Scientist: A tryptophan sits exposed on a target helix, just past a run of charged residues. What protein is this?

Colleague: The AbiEi family antitoxin of a type IV toxin-antitoxin system from Corynebacterium diphtheriae. The structures and binding effects here are all computed, so they may be mistaken.

Scientist: The target sequence, possibly a single domain, is: MIKIYGQQAVTSARSHQKTAVLFSVRRAQVAAMILTYPWLLSESVRVIARYSGVSVGTVSNALKIFQKAGYLAETMDGHRLVNAELFLSAWARAYPTGLGADLELLRGKAQQLPPYNLEHLGVKASENAVSDHISDGQSASLYLGEETFSPKVIKELRLVKNPAGTITLRRAFWNTIDVKEIPEAIVYADLLNSDDARLWDVAQIIKAIILKRARGDWLGDQDG

Our starting minibinder, 64 residues long, is: MDVKILVKVLRSMRFSGARSKEAKELLDELENEKDEKKQKEILEKFEDVYFDDFKKYYKKKRKQ

Here is the predicted structure of the unmutated complex.
Amino acid sequence: MIKIYGQQAVTSARSHQKTAVLFSVRRAQVAAMILTYPWLLSESVRVIARYSGVSVGTVSNALKIFQKAGYLAETMDGHRLVNAELFLSAWARAYPTGLGADLELLRGKAQQLPPYNLEHLGVKASENAVSDHISDGQSASLYLGEETFSPKVIKELRLVKNPAGTITLRRAFWNTIDVKEIPEAIVYADLLNSDDARLWDVAQIIKAIILKRARGDWLGDQDG
Amino acid sequence: MDVKILVKVLRSMRFSGARSKEAKELLDELENEKDEKKQKEILEKFEDVYFDDFKKYYKKKRKQ
């Protein structure tokens, strides 16, 4: 007896294809930044491109695609976020196999990380709360600023390359001069996609913060 | 909810100035609070203060 999986397979394939069309690697960079900093949508495409680490052509195309998908609406001064919870959810789901995979420099294990001084290496941790100590079995996503990936950094982080490792070292794609902390959308995706259920609960708090910004609650005092 | 993990993550976030001290004090209070209902109340206050601090940063940045 051959069961028809077409209903479920078609639904799954449509969801996967919509996500793939929505988030190329470069469009996912743009999405991370506008979901974290919604005020960027009132800036020029050049400003958005600088923050996102992509070309102005990429920004222009991404904004059109996101608008057609129902995640942006035009305004007098640019765009605003619409359906931000669905937009963030779709972005975060695509992150580990899309943009997150593209940013990966090293995956590994560490027995002992120095509890301090990660910032002197240009390294930031998405789970940030555990940057002082990383225990066995704990996940960490570490981000390097521009041009800091070197044998010295690997030695000081005491990372041993291991495909099964739970510590992931990634390139910070955003403009680290203007954006000194990891964008909250990226923190959300890393916490949500970790192997640690305690981090999933924390991810929901980060999500609430992101969505409060996206709903325009912070714009109530602004004349636009 | 592991409050210590939550507080460490929230402490790593950007604080823009005008209400950054108030936001950080709420995180200290949250870390030391053991009652789950009061933890939720403190967290809600933090979220409001953090949002307002972010708005003031944005207004300041726009004028530059």

How does it sit?

Colleague: Its first helix lies along target R198, V202 and I205. Its third runs past target K212 and R213 to that tryptophan, W218, and to W39. Every substitution is in the binder, and each step is compared with the baseline, the best design so far.

Scientist: What do M13→F and L43→W do?

Colleague: The variant is expected to be a weaker binder. Loop residue 13 keeps target E184 and I209 and adds I206, while 43, in the third helix, still meets I205. But binder D48 loses its salt bridge to target K212, and Y50 its hydrogen bond to E184. The bulkier rings may disturb those pairings.

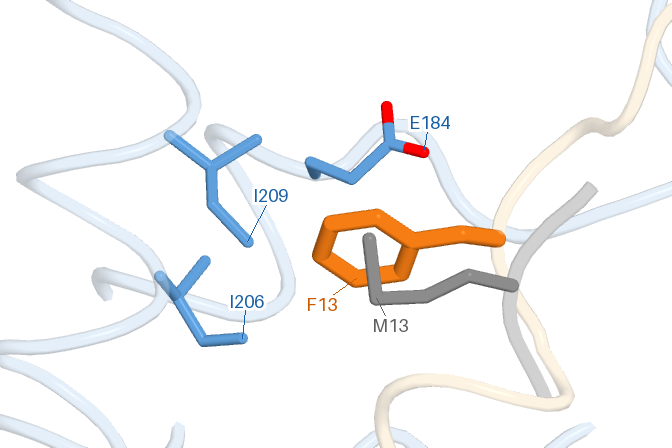
M13→F beside target E184, I206 and I209, with the old side chain gray, the new one orange and target residues blue. Throughout, dashed lines are the polar contacts of just the one model drawn; some don't hold up in repeat predictions, and the text doesn't count them.

Scientist: And L10→I, Y50→F and F54→I?

Colleague: That combination is computed to be strongly unfavorable, with no reliable placement. Binder Y50 gives up the hydroxyl suited to hydrogen bonding with target E184 and R213, and F54 the ring lying against Y37 and W39. Either could matter more than L10, which only grazes the target.

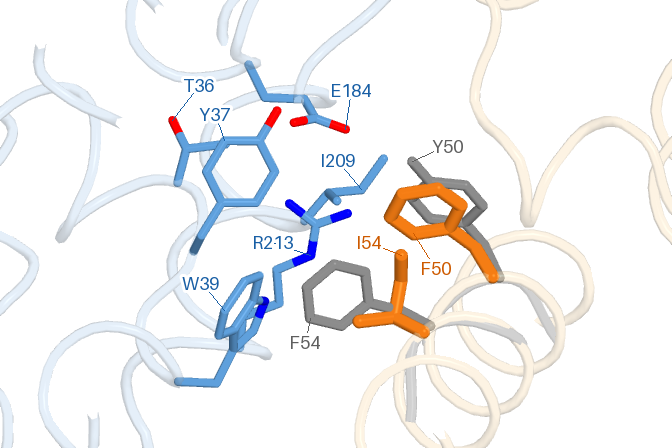
F54→I and Y50→F overlaid on the baseline pose, near target Y37, W39, E184 and R213.

Scientist: Suppose we make S12→H, M13→R and F51→K.

Colleague: Expect a much weaker binder, docked differently. Binder H12 now meets target L105, and R13 pairs with E146. Position 51 leaves target K212, R213 and W218, where a lysine would plausibly be repelled by the positive charges.

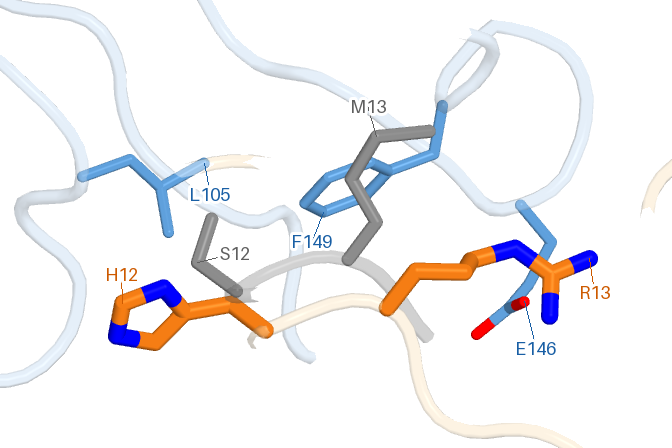
M13→R and S12→H near target L105, E146 and F149, with the old binder overlaid on the new pose.

Scientist: What about L43→A with K55→W?

Colleague: The pair is computed to be very unfavorable. Alanine no longer reaches target I205, and tryptophan keeps W218 but cannot form the lysine's salt bridge to D221. The binder shifts, and its D2 and I5 let go of target R198.

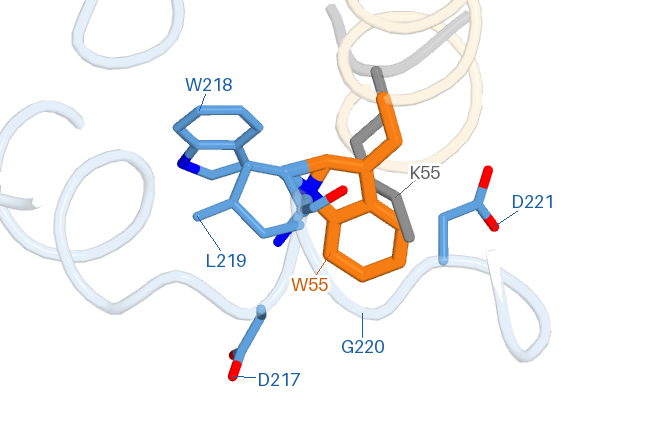
K55→W beside target D217, W218 and D221.

Scientist: And K55→W alongside V9→M and K59→I?

Colleague: This is expected to be a far weaker binder, with no dependable pose. Binder V9 fits among target L191, V202 and I206, where methionine may be too long. Losing both lysines also removes positive charge near target D221.

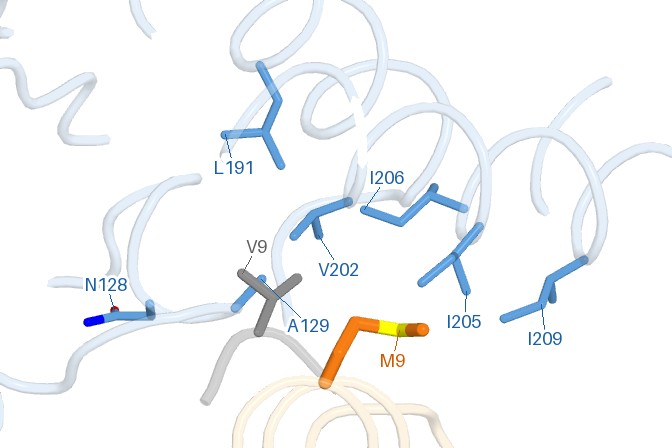
V9→M among target L191, V202 and I206.

Scientist: How do L6→I and F54→P fare?

Colleague: They are computed to be highly unfavorable, leaving the docking uncertain. Proline removes the ring against target Y37 and W39 and probably distorts the third helix. Isoleucine may also fit V202 and I205 differently from leucine.

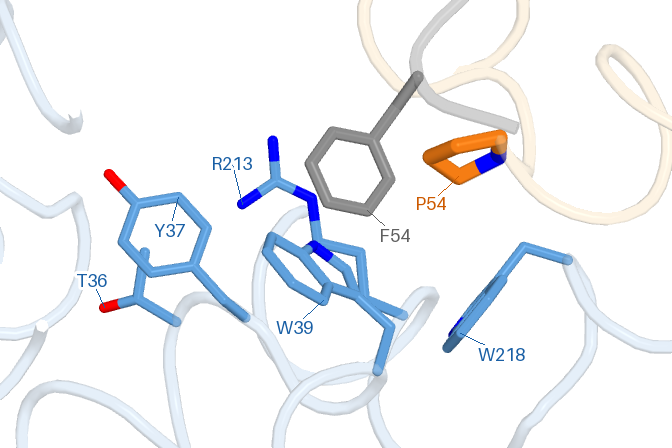
F54→P overlaid on the baseline pose, near target Y37, W39 and R213.

Scientist: What happens with K8→Y and Y50→R?

Colleague: A weaker binder is expected. Position 8 moves from target A129 to V130. Binder R50 forms a salt bridge to target E184 but sits close to R213, so repulsion may offset the gain. The tyrosine could hydrogen bond to both.

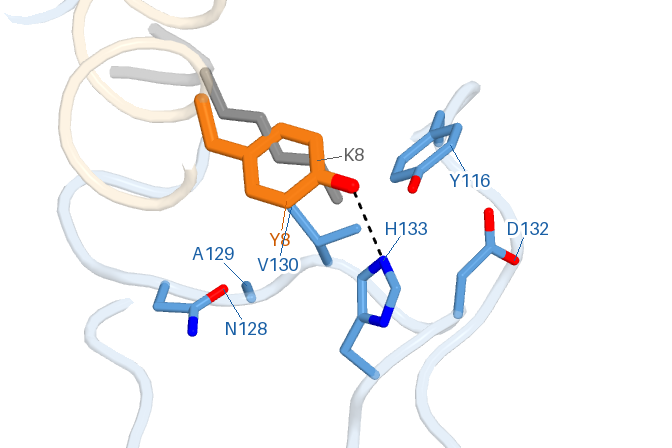
K8→Y near target N128, A129 and V130.

Scientist: And S12→G with G17→E?

Colleague: Together they are computed to be favorable, and both carry into the baseline. Their own contacts don't explain it: position 12 loses target N128, and 17 has no steady partner. Elsewhere, binder Y58 gains target Y37 and K59 pairs with D221, so the loop may be settling differently.

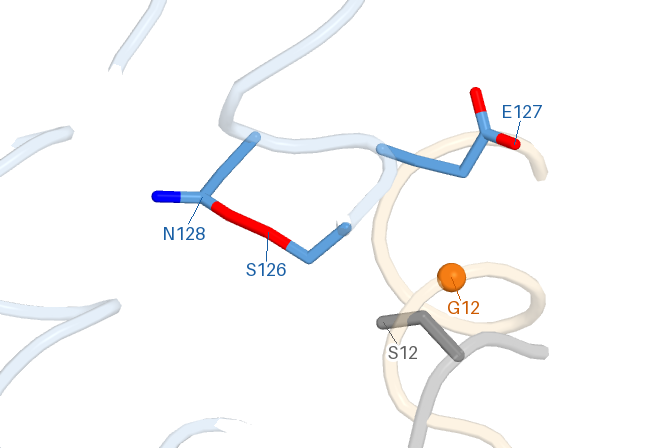
S12→G beside target S126, E127 and N128.

Scientist: From there, K8→S and F51→L?

Colleague: That design is expected to be a weaker binder. Position 8 only skims the target either way. Binder L51 keeps target K212 and R213 but misses W218, and the new Y58 and K59 contacts disappear. Which substitution is responsible remains unclear.

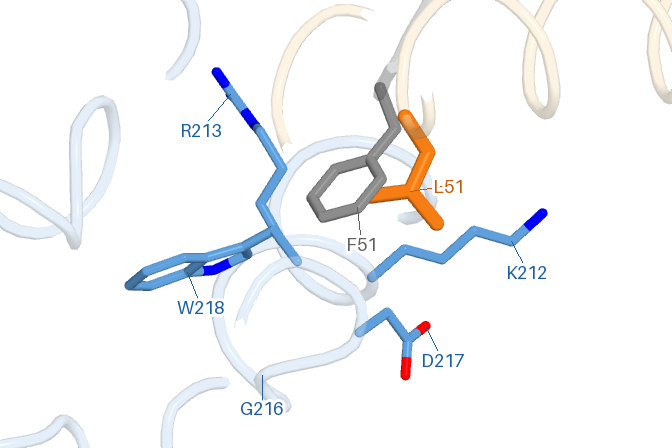
F51→L near target K212, R213 and W218.

Scientist: What of M13→L, A18→W and E47→I?

Colleague: The set is computed to be unfavorable. Binder L13 keeps target E184 but loses I206, perhaps lacking methionine's reach. W18 finds no steady partner, and I47 merely brushes target K212, without glutamate's complementary charge.

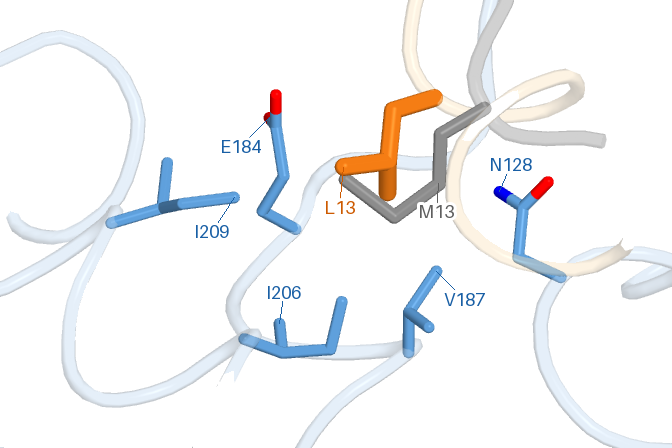
M13→L near target E184, V187 and I206.

Scientist: And M13→L with F54→K and K60→R?

Colleague: We expect a much weaker binder, without a trustworthy pose. Binder K60 has no steady contact to lose. A likelier cause is lysine at 54, replacing a ring against target Y37 and W218 with a positive charge beside R213.

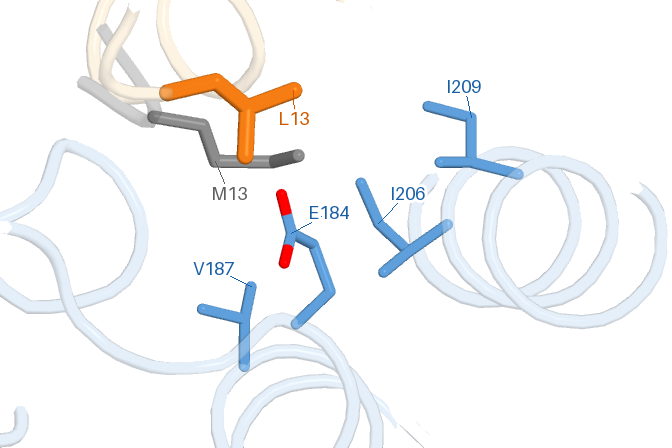
M13→L overlaid on the baseline pose, near target E184, V187 and I206.

Scientist: How about V9→F and E47→F?

Colleague: They are computed to be sharply unfavorable, and no placement is convincing. Binder V9 rests against target V202, where a ring may not fit, echoing the methionine variant. Position 47 also loses its negative charge near target K212.

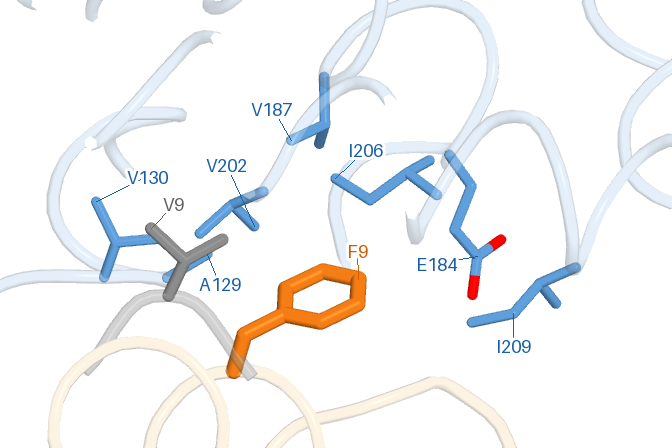
V9→F among target V187, V202 and I206.

Scientist: What do I5→L, F15→A and A18→W give?

Colleague: This is expected to be a stronger binder, and it becomes the baseline. Binder L5 keeps target R198 and adds L199. W18 now rests against target E181 and hydrogen bonds to it, as its ring NH allows. Binder Y58 also bonds to E181, and E17 meets target K180. Since W18 found no partner earlier, trimming F15 may make room, though no variant isolates that.

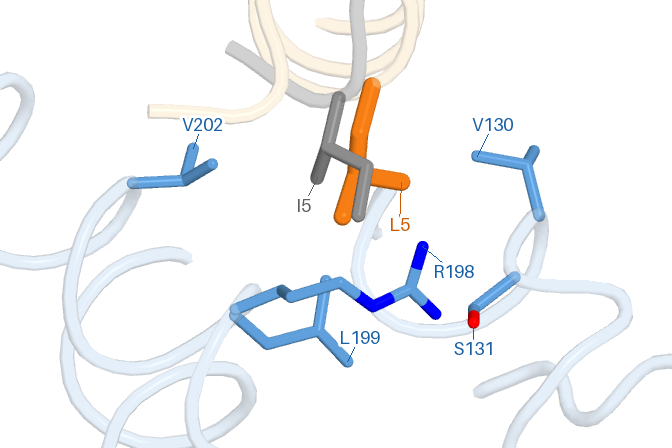
I5→L beside target R198, L199 and V202.

Scientist: Then L5→E, L6→M and E17→I?

Colleague: Those are computed to be very unfavorable, with the pose unresolved. Glutamate might seem to suit target R198, but it replaces a leucine making nonpolar contact there and with L199. Binder L6's fit against target V202 and I205 also changes, and position 17 loses its charge beside K180.

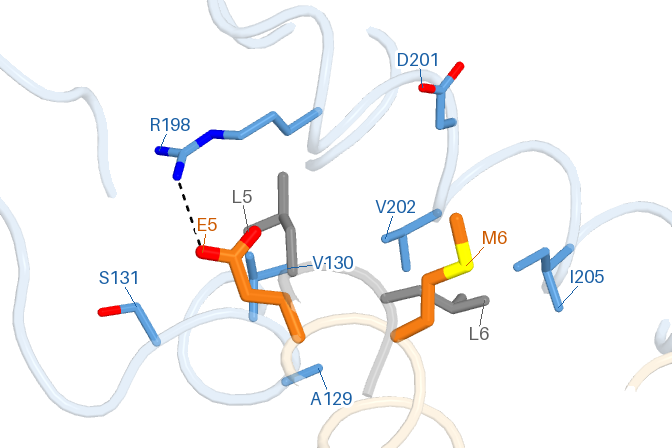
L5→E and L6→M near target R198, V202 and I205.

Scientist: And F51→M with K61→Q?

Colleague: A far weaker binder is expected. Binder M51 keeps target K212, R213 and W218, losing D217. Neutral Q61 gives up the salt bridge to target D178, and binder R14's bridge to E119 goes too. Those lost charge pairs may explain much of the drop.

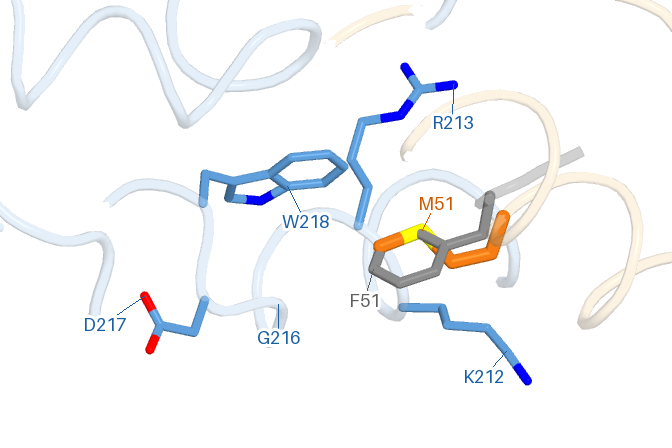
F51→M near target K212, R213, D217 and W218.

Scientist: What about L5→V, F51→A and Y58→H?

Colleague: The trio is computed to be strongly unfavorable, with no credible docking. Each side chain shrinks, probably loosening the hold on target L199, on W218, and on Y37 and W39 respectively. Binder Y58's hydroxyl, suited to target E181, is also gone.

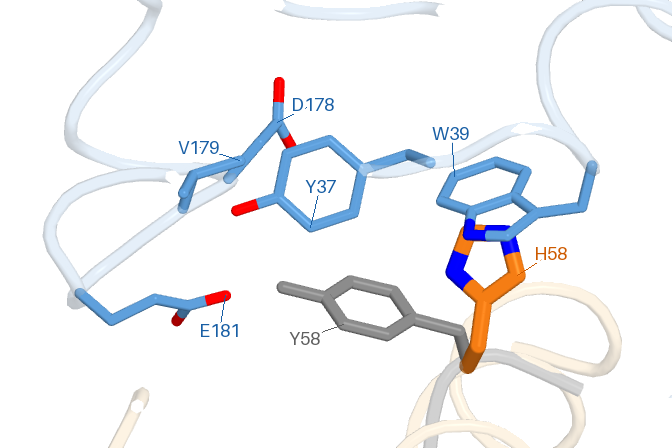
Y58→H overlaid on the baseline pose, near target Y37, W39 and E181.

Scientist: And E25→S with F51→L?

Colleague: The effect is computed to be about neutral, so the baseline stays. Position 25, in the second helix, has no steady target contact. Binder L51 loses target D217 and W218 but keeps K212 and R213, suggesting that leucine can suffice in this background.

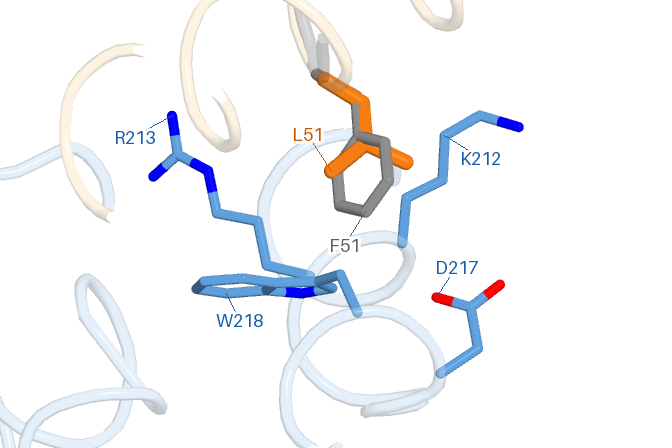
F51→L beside target K212, R213, D217 and W218.

Scientist: What if F51→L comes with L6→V and K8→Q?

Colleague: That is expected to be a much weaker binder, in a different pose. Binder V6 leaves target V202 and I205 for P151, Q8 trades V130 for the backbone of L105, and L51 has no steady partner. As leucine was just tolerated at 51, the first-helix substitutions are the likelier cause.

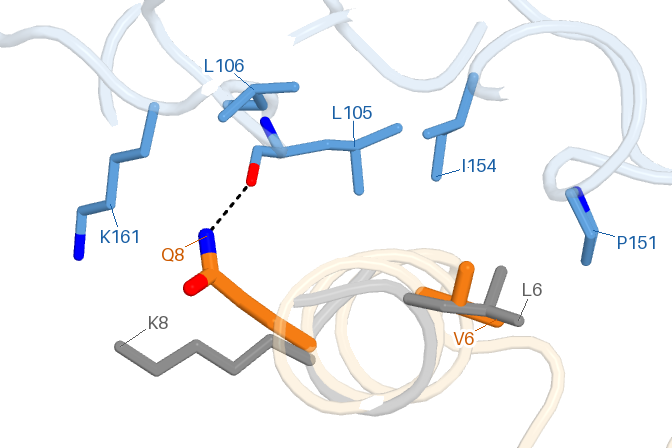
K8→Q and L6→V near target L105 and P151, with the old binder overlaid on the new pose.

Scientist: Which design is best overall?

Colleague: The one carrying I5→L, S12→G, F15→A, G17→E and A18→W. It is expected to be a stronger binder than the start, and its modelled interface is confident. Its sequence is: MDVKLLVKVLRGMRASEWRSKEAKELLDELENEKDEKKQKEILEKFEDVYFDDFKKYYKKKRKQ

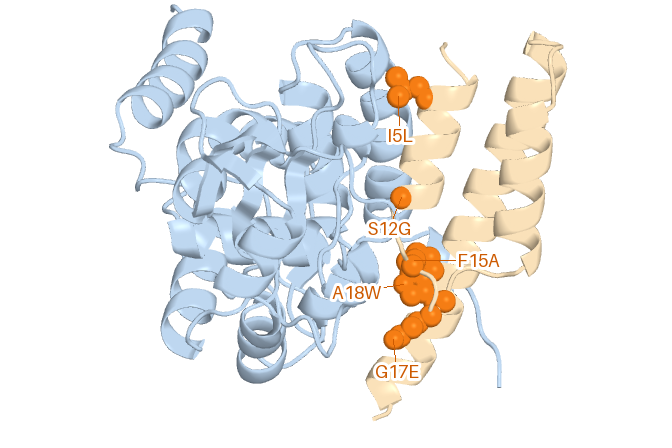
The final complex, with the target pale blue, the binder pale orange and side chains that differ from the start as orange spheres.

Scientist: So what does this target want?

Colleague: The predictions favor binder leucines at 5, 6 and 43 and a small valine at 9 along the target's nonpolar stretch from L199 to I205, with flexible M13 reaching I206. They favor binder rings at 54 and 58 against target Y37 and W39, and phenylalanine, or sometimes leucine, at 51 beside K212 and R213. Binder Y50 offers a hydrogen bond to target E184, and W18 and Y58 to E181. Around the edge, binder D2, D48 and K61 pair with target R198, K212 and D178.

They disfavor bulk at 9, positive charge at 50, 51 or 54 near target R213, proline in the third helix, and losing the lysines at 55 and 61. Because the substitutions come in groups, each single-position preference remains an inference.